# Designing a minibinder against a Gordonia AFG1/ZapE family ATPase

This site asks a binder to meet several kinds of chemistry at once: strand backbone that offers hydrogen bonds, nonpolar side chains that invite packing, and charged groups that are costly to take out of water. The target is an AFG1/ZapE family ATPase from Gordonia, possibly just one domain of it, and the binder has 88 residues.

Target sequence: MPPSGRVSETTQTVGLTVRGRRFEVHSERDGCLQASFAHLCDAPVSTIEYLTWARMYPRWTITDVPTFDVADEEAQQRFINLVDILVDEDIAVTFTSPHSLPDFCAAATASRPDAFRMTSRLRLIRSTP

Starting binder: GNFRPRKGKPIIWRYRDKKGRLWDVELFYDEKTGEVVAHGELVPQNEEERELEIELPIRRKISSDSPEFDKVAMEALEELYELIEKLQ

Folding the sequences together gives this model.
């Protein structure tokens, strides 16, 4: 069965280990890290893990991205840090969300003004050759 | 500072519209034509959608160093989402 846009159900995950700590994601198949917002931002993941994984997986899919008003403050900060790292490390990333990009960005800056940089980076305009 | 066009890997926002269709949305600059492009592409969820191959490009001519660049890019993006929701 080919993988769907949701690689794993709640009962099936893959464990990653960084410096002796374990972290859950959906999949690391074919050089693509597939994880939910909850995996990456609701767990105590640090920038060390984000950077480690950015250097291992050139493509990421991040699912179930909520608006900031329903995420706690630590999760918001983790996502801000994550976006910075993904852009700085030149990662090909797909975010899946029931919200449009403008709506997500508006909710984030309404929740915390210091999210402005992250919303600008999510709208990063890539030049084509 | 404002973000300007530069080379890099794509950032794609996969959006589910009100009719349940999935769209990959990307905002990029086409250096050949001097246009900012808000591009939506239908992500097929069944064989019928796979054969449709629907793309919705919104293009706006603008210099990459224009002080209006961010405004024009955001207007193109907003127009794209309006078209997505209007598409029958």
């Amino acid at each position: 069965m080919p993988p769907s846009g949701r690689v794993s159900e709640t009962t099936q995950t893959v464990g990653l280990t960084v410096r002796g700590r374990r972290f859950e994601v959906h999949s690391e198949r074919d050089g693509c890290l597939q994880a939910s917002f909850a995996h990456l931002c609701d767990a105590p993941v640090s920038t060390i893990e984000y950077l480690t994984w950015a250097r291992m997986y050139p493509r990421w899919t991040i699912t179930d991205v909520p608006t900031f008003d329903v995420a706690d403050e630590e999760a918001q900060q983790r996502f801000i840090n994550l976006v910075d790292i993904l852009v700085d490390e030149d990662i090909a990333v797909t975010f899946t969300s029931p919200h449009s990009l403008p709506d997500f960005c508006a909710a984030a800056t309404a929740s915390r003004p210091d999210a402005f940089r992250m919303t600008s980076r999510l709208r990063l305009i890539r030049s084509t050759p | 500072g404002n973000f300007r066009p530069r080379k890099g890997k794509p950032i794609i926002w996969r959006y589910r519209d009100k009719k349940g269709r999935l769209w990959d949305v990307e905002l990029f600059y086409d250096e050949k034509t001097g246009e900012v492009v808000a591009h939506g592409e239908l992500v097929p969820q069944n064989e019928e959608e796979r054969e449709l191959e629907i793309e919705l490009p919104i293009r706006r001519k603008i210099s990459s160093d224009s002080p209006e660049f961010d405004k024009v890019a955001m207007e193109a993006l907003e127009e794209l989402y309006e078209l997505i929701e209007k598409l029958q």

All structures and binding effects here are computed, not measured. Each mutant is made from the current lead and compared with it, beginning with the starting binder. Residues numbered 90 or above are the target's, and lower numbers are the binder's unless stated otherwise.

## The first strand and the loop before it

Q: Does binding survive R14→P with E51→K intact?

A: No, it is predicted to weaken sharply, and no reliable complex emerges. R14, in the first strand, pairs its backbone with F95 and S97 and rests against T96, while E51, in the first helix, makes no lasting contact. Proline lacks a backbone NH and probably disrupts the pairing, though the mutations are not tested separately.

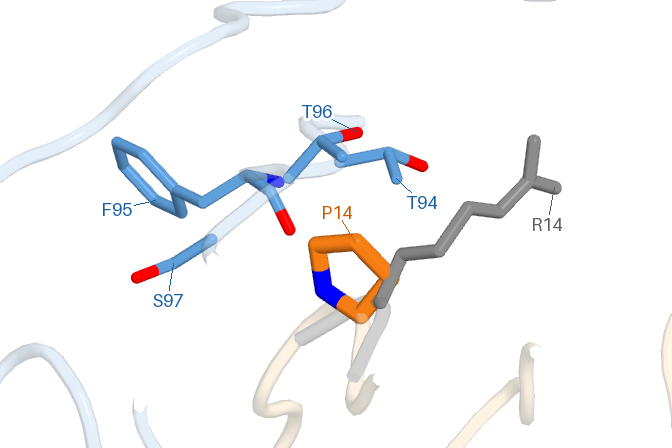
R14→P overlaid on the earlier pose near target T94 to S97, with the old side chain gray, the new one orange and the target's residues blue. Here and below, any dashes link polar atoms that lie close in one sampled model; only those that persist from model to model count as bonds in the text.

Q: What's the effect of P10→F on predicted binding?

A: Negative, and strongly so. P10 lies against A92 and hydrogen-bonds through its backbone to V93. The mutant cannot be placed with confidence, so the cause is uncertain, but proline's compact, rigid ring may shape the entry into the strand.

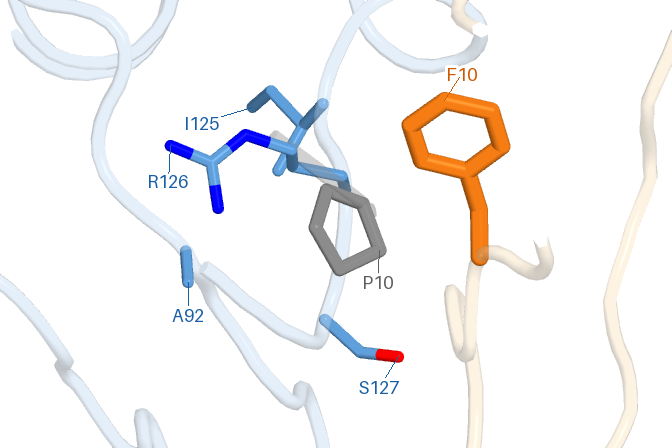
P10→F with target A92, I125, R126 and S127.

Q: How do R14→E and E26→K alter the way the binder recognises the target?

A: Predicted recognition is essentially unchanged. E14 keeps the strand pairing, touches T94 and T96, and hydrogen-bonds to T96. In the second strand, K26 gives up the salt bridge to R126. Either neither charge is essential, or the effects offset each other.

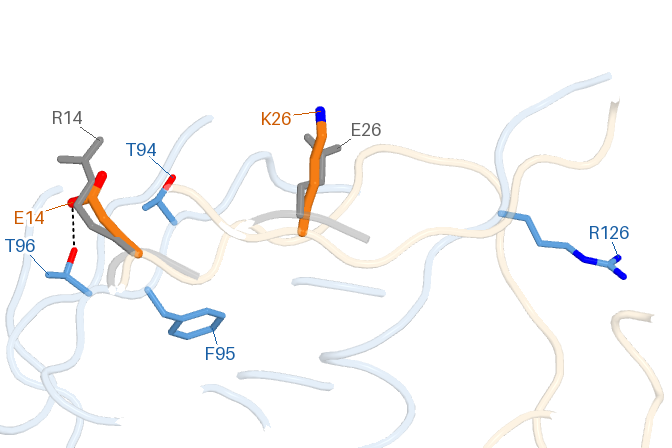
R14→E and E26→K with target T94, F95, T96 and R126.

Q: Does binding survive K9→G intact?

A: Yes, in the model it holds. Loop residue K9 lies along D90, I91 and A92, with a salt bridge and a backbone hydrogen bond to D90. Glycine only grazes these residues, so the lysine's contacts seem dispensable here.

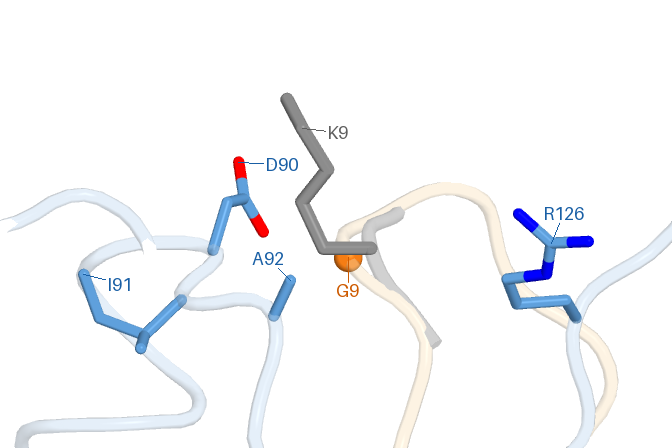
K9→G with target D90, I91, A92 and R126.

Q: What's the effect of K7→R on computed binding?

A: Neutral. K7 only brushes S127, and arginine brushes S127 and P129. The swap preserves charge at a peripheral loop position, so the starting binder remains the current lead.

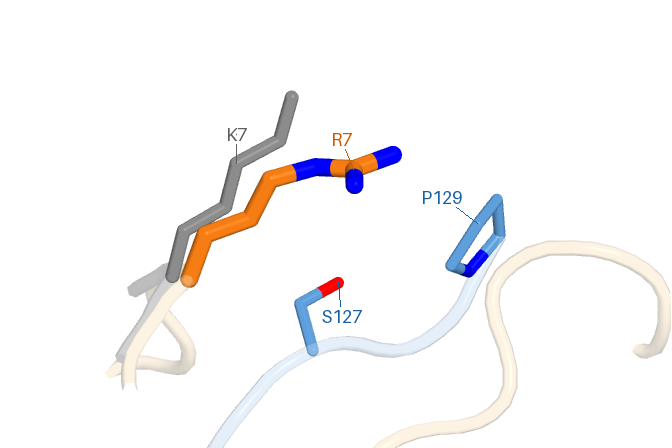
K7→R with target S127 and P129.

## The second helix and the binder's sheet

Q: How does D70→E alter recognition?

A: Recognition is predicted to improve, and this mutant becomes the current lead. D70, in the second helix, has no stable target contact, whereas the longer glutamate just reaches R123. Elsewhere, E31 gains packing against P129. Bringing an acid nearer the arginine may help, but so faint a contact explains little.

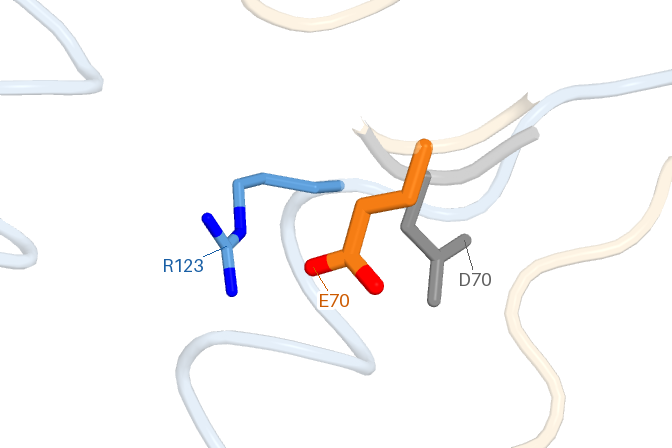
D70→E with target R123.

Q: Does binding survive P5→A with F69→K intact?

A: Yes, the prediction stays about level. Loop residue P5 rests on S127, which alanine hardly reaches. In the second helix, K69 lies against I125 as phenylalanine does, presumably through its hydrocarbon stem, and A73 joins in. Neither ring seems essential.

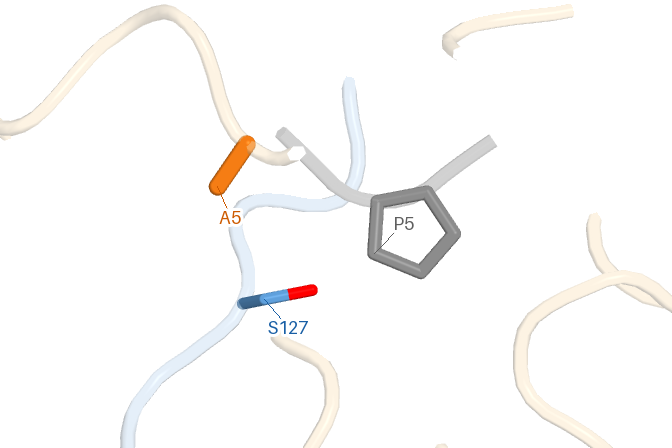
P5→A near target S127, with the old binder overlaid on the new pose.

Q: What's the effect of I11→Y with Y29→S on predicted binding?

A: Strongly negative. I11, in the first strand, nestles against V93, F95 and L124. Tyrosine keeps V93 and F95, reaches L122 and target V87, and hydrogen-bonds to the backbone of target L86 and V87. S29 preserves the second strand's backbone bonds to R126 and T128. A bulky, polar ring may fit the nonpolar patch poorly despite its new bonds, though serine could share the blame.

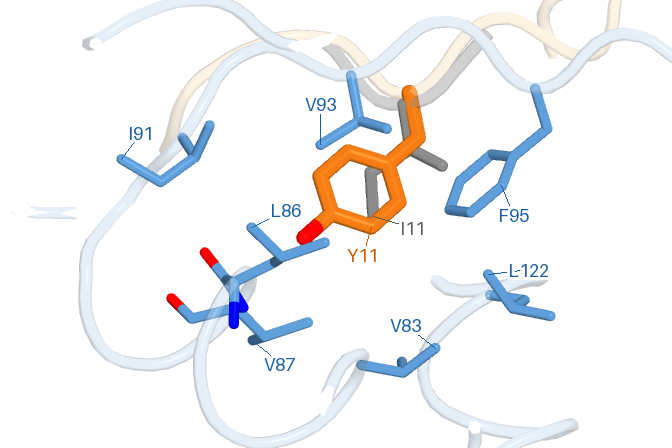
I11→Y with target V83, L86, V87, I91, V93, F95 and L122.

Q: How do L27→Y and V36→N alter recognition?

A: Modelled recognition worsens. L27, in the second strand, covers I125, but tyrosine lies against R123 instead, and M74 loses its contact there. In the third strand, asparagine gives up valine's faint touch on I125. Poorer nonpolar cover for I125 is a plausible cause.

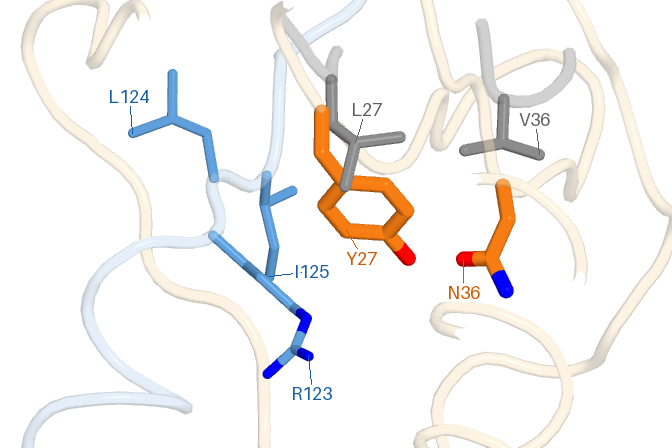
L27→Y and V36→N with target R123, L124 and I125.

## Around target D90 and R126

Q: Does binding survive K9→W intact?

A: No, it is expected to weaken. Tryptophan keeps only the contact with A92, losing those with D90 and I91, while neighbouring P10 loses its hold on A92 and V93. Since glycine is tolerated, awkward bulk is a likelier cause than the missing lysine.

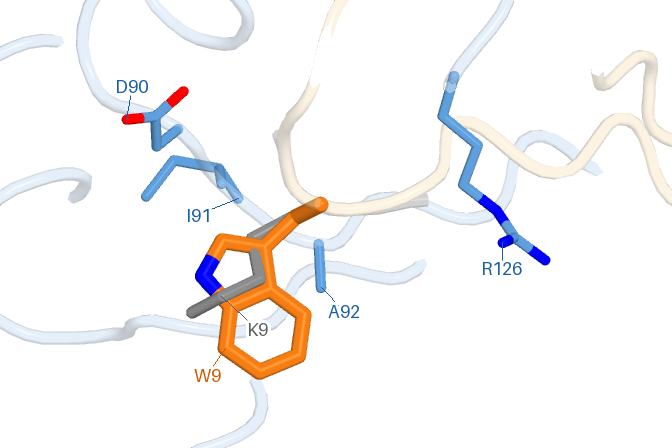
K9→W with target D90, I91, A92 and R126.

Q: What's the effect of F3→M with K9→G on computed binding?

A: Negative. F3, in the opening loop, rests on R123 and I125, while methionine keeps only I125. G9 again just skims D90 to A92. K9→G alone is neutral in the starting binder, which points to the lost phenylalanine, although the combination could matter.

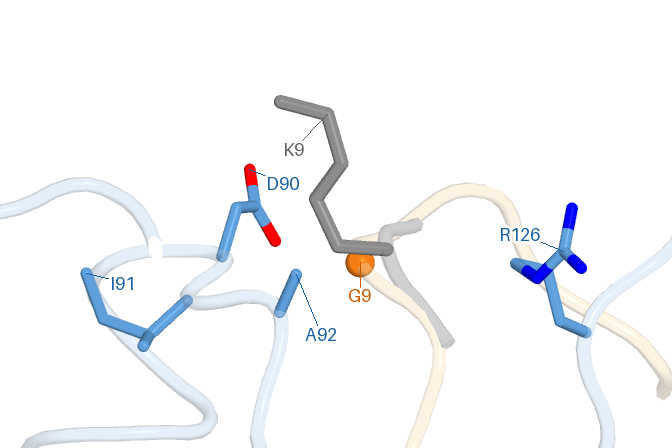
K9→G with target D90, I91, A92 and R126.

Q: How does E26→G alter recognition?

A: Predicted recognition is unchanged. The salt bridge to R126 disappears, while the backbones of K7 and K9 pick up hydrogen bonds to that arginine. These may compensate, and the bridge again looks optional.

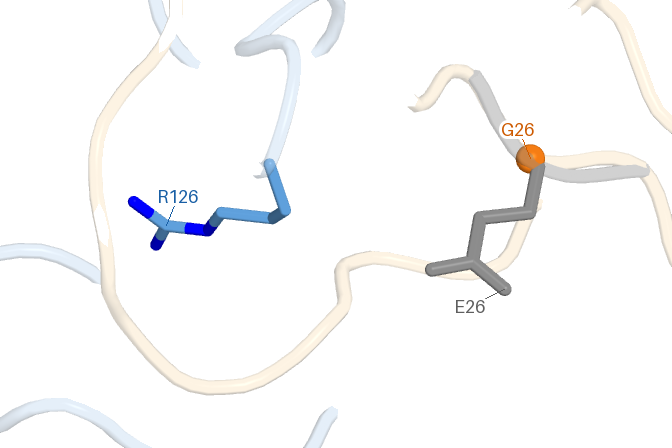
E26→G with target R126.

## The S100 to P102 patch and the paired strands

Q: Does binding survive R16→K with Y81→F intact?

A: Yes, and it is predicted to improve, making this the current lead. K16, in the first strand, keeps arginine's backbone bond to S97. In the second helix, Y81 lies on S100 and P102 and hydrogen-bonds to the L101 backbone. Phenylalanine trades that bond for packing against L101, and L77 gains contact with L101 and R123. Better nonpolar packing is a plausible reason, but neither mutation is isolated.

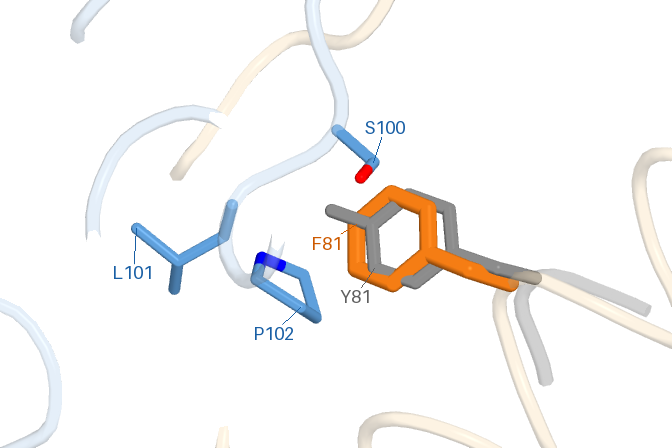
Y81→F with target S100, L101 and P102.

Q: What's the effect of K9→R with F81→N on predicted binding?

A: Strongly negative. R9 reproduces lysine's contacts with D90 to A92. N81 replaces the ring's packing across S100 to P102 with a hydrogen bond to S100, while Y15 loses P98 and K16 loses S97. Losing the ring is the likelier cause.

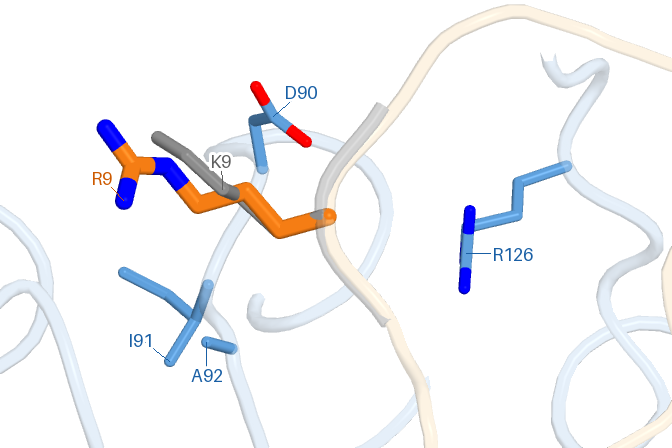
K9→R with target D90, I91, A92 and R126.

Q: How do I12→T and F81→W alter recognition?

A: Computed recognition stays about the same. Threonine, β-branched like isoleucine, keeps the backbone bonds to V93 and F95 and the contact with T94. Tryptophan still covers S100 to P102, although L77 and E78 lose their contacts there. Another aromatic ring appears acceptable at position 81.

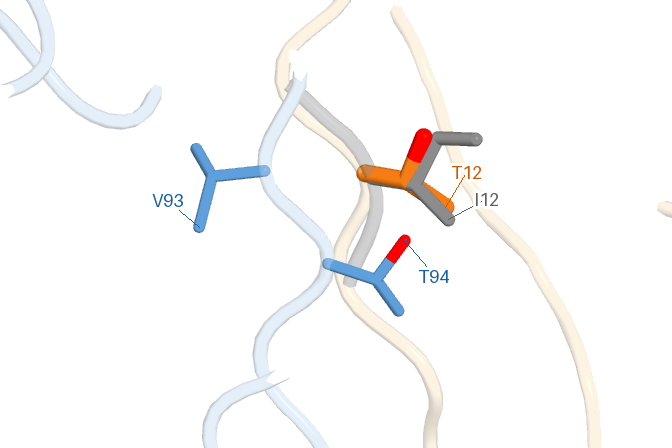
I12→T with target V93 and T94.

Q: Does binding survive R14→D intact?

A: No, predicted binding falls steeply, with no dependable pose to inspect. R14's pairing with F95 and S97 can no longer be confirmed. Charge alone is an unlikely cause, since glutamate is tolerated alongside E26→K. Aspartate is shorter and, like proline, poorly suited to strands.

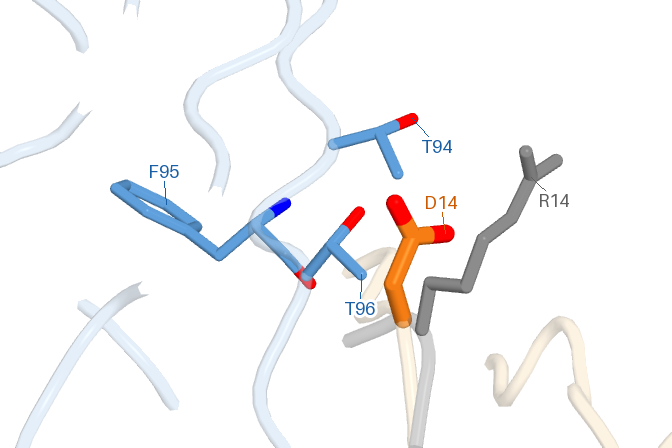
R14→D overlaid on the earlier pose, with target T94, F95 and T96.

Q: What's the effect of G8→A with Y29→A on modelled binding?

A: Neutral. Loop position 8 stays marginal, grazing D90 and R126 and now L124 too. A29 retains the backbone bonds to R126 and T128, so the tyrosine ring seems unnecessary. This also casts more suspicion on I11→Y in the earlier I11→Y, Y29→S mutant.

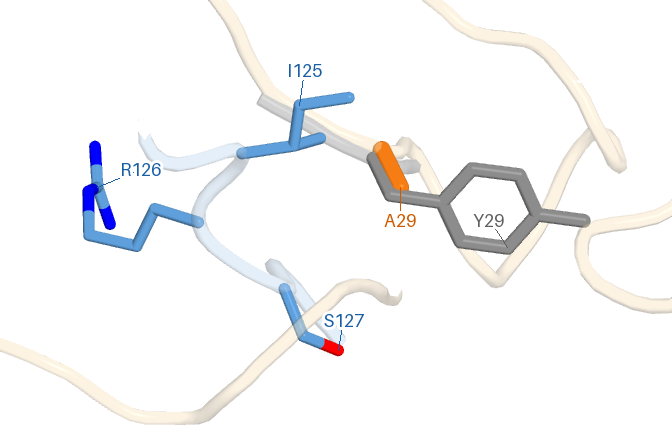
Y29→A with target I125, R126 and S127.

Q: How do R6→W and F81→D alter recognition?

A: Predicted recognition worsens greatly. In the opening loop, W6 keeps the backbone bonds to I125 and S127, extends its packing from L124 to I125 and R126, and removes a positive charge near R121. D81 gives up the ring's packing for a hydrogen bond to S100 and places a negative charge near D103. Y15 and K16 lose the same contacts as with N81, implicating position 81 without clearing W6.

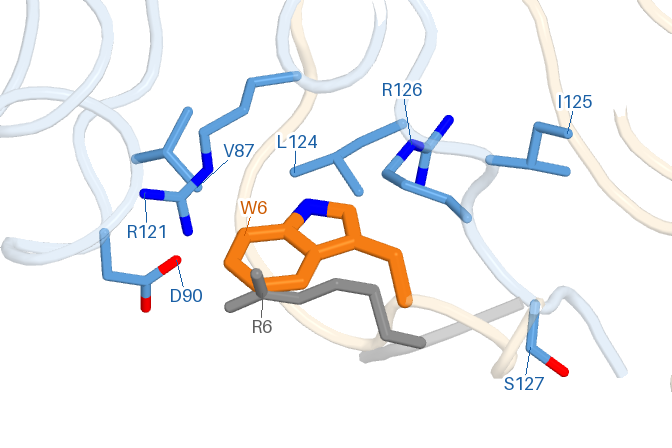
R6→W with target V87, D90, R121 and L124 to S127.

Q: Does binding survive R14→Q with Y29→A intact?

A: No, it weakens in the model. Q14 keeps the strand pairing and engages T94 and T96 much as glutamate does, and A29 keeps its backbone bonds. E31 loses P129 and L77 loses R123. Y29→A is tolerated alongside G8→A, so suspicion falls on glutamine, but its contacts do not explain the decline.

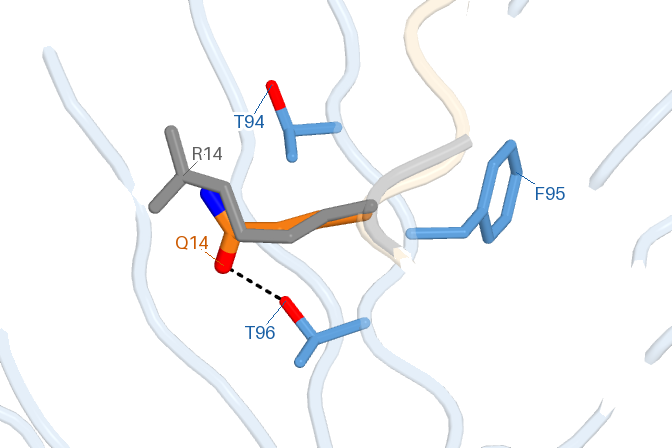
R14→Q with target T94, F95 and T96.

## What the target wants from a binder

The best design carries D70→E, R16→K and Y81→F. It is predicted to bind far better than the starting binder, with a confidently modelled interface.

Final binder: GNFRPRKGKPIIWRYKDKKGRLWDVELFYDEKTGEVVAHGELVPQNEEERELEIELPIRRKISSDSPEFEKVAMEALEELFELIEKLQ

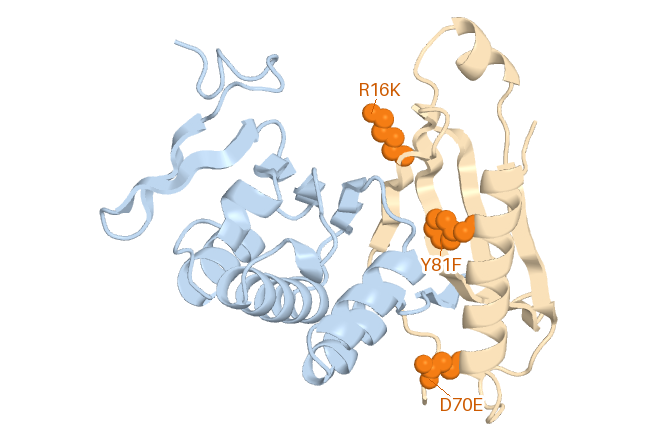
The final complex, with the target pale blue, the binder pale orange and side chains that differ from the start as orange spheres.

The predictions favor backbone pairing along two stretches of the target. Binder positions 10, 12, 14 and 16 pair with V93, F95 and S97, while positions 6, 29 and 31 pair within I125 to T128. Proline at 10 and arginine at 14 are the best-supported choices, with glutamate at 14 tolerated alongside E26→K. Phenylalanine at 10 and proline or aspartate at 14 are best avoided.

For packing, the predictions favor aliphatic I11 against V93 and F95, L27 against I125, and aromatic F3 beside R123. Position 81 appears to need an aromatic ring over S100 to P102, preferably phenylalanine, and mutants with asparagine or aspartate there fare badly. All of this evidence comes from double mutants. W13 and Y15 contribute broad contacts across F95 to F104 but remain untested.

Glutamate is favored over aspartate at 70, near R123, while the salt bridges from K9 and E26 look optional. The predictions argue against extra bulk at 9, 11 and 27, and against giving up well-fitted nonpolar packing for new hydrogen bonds.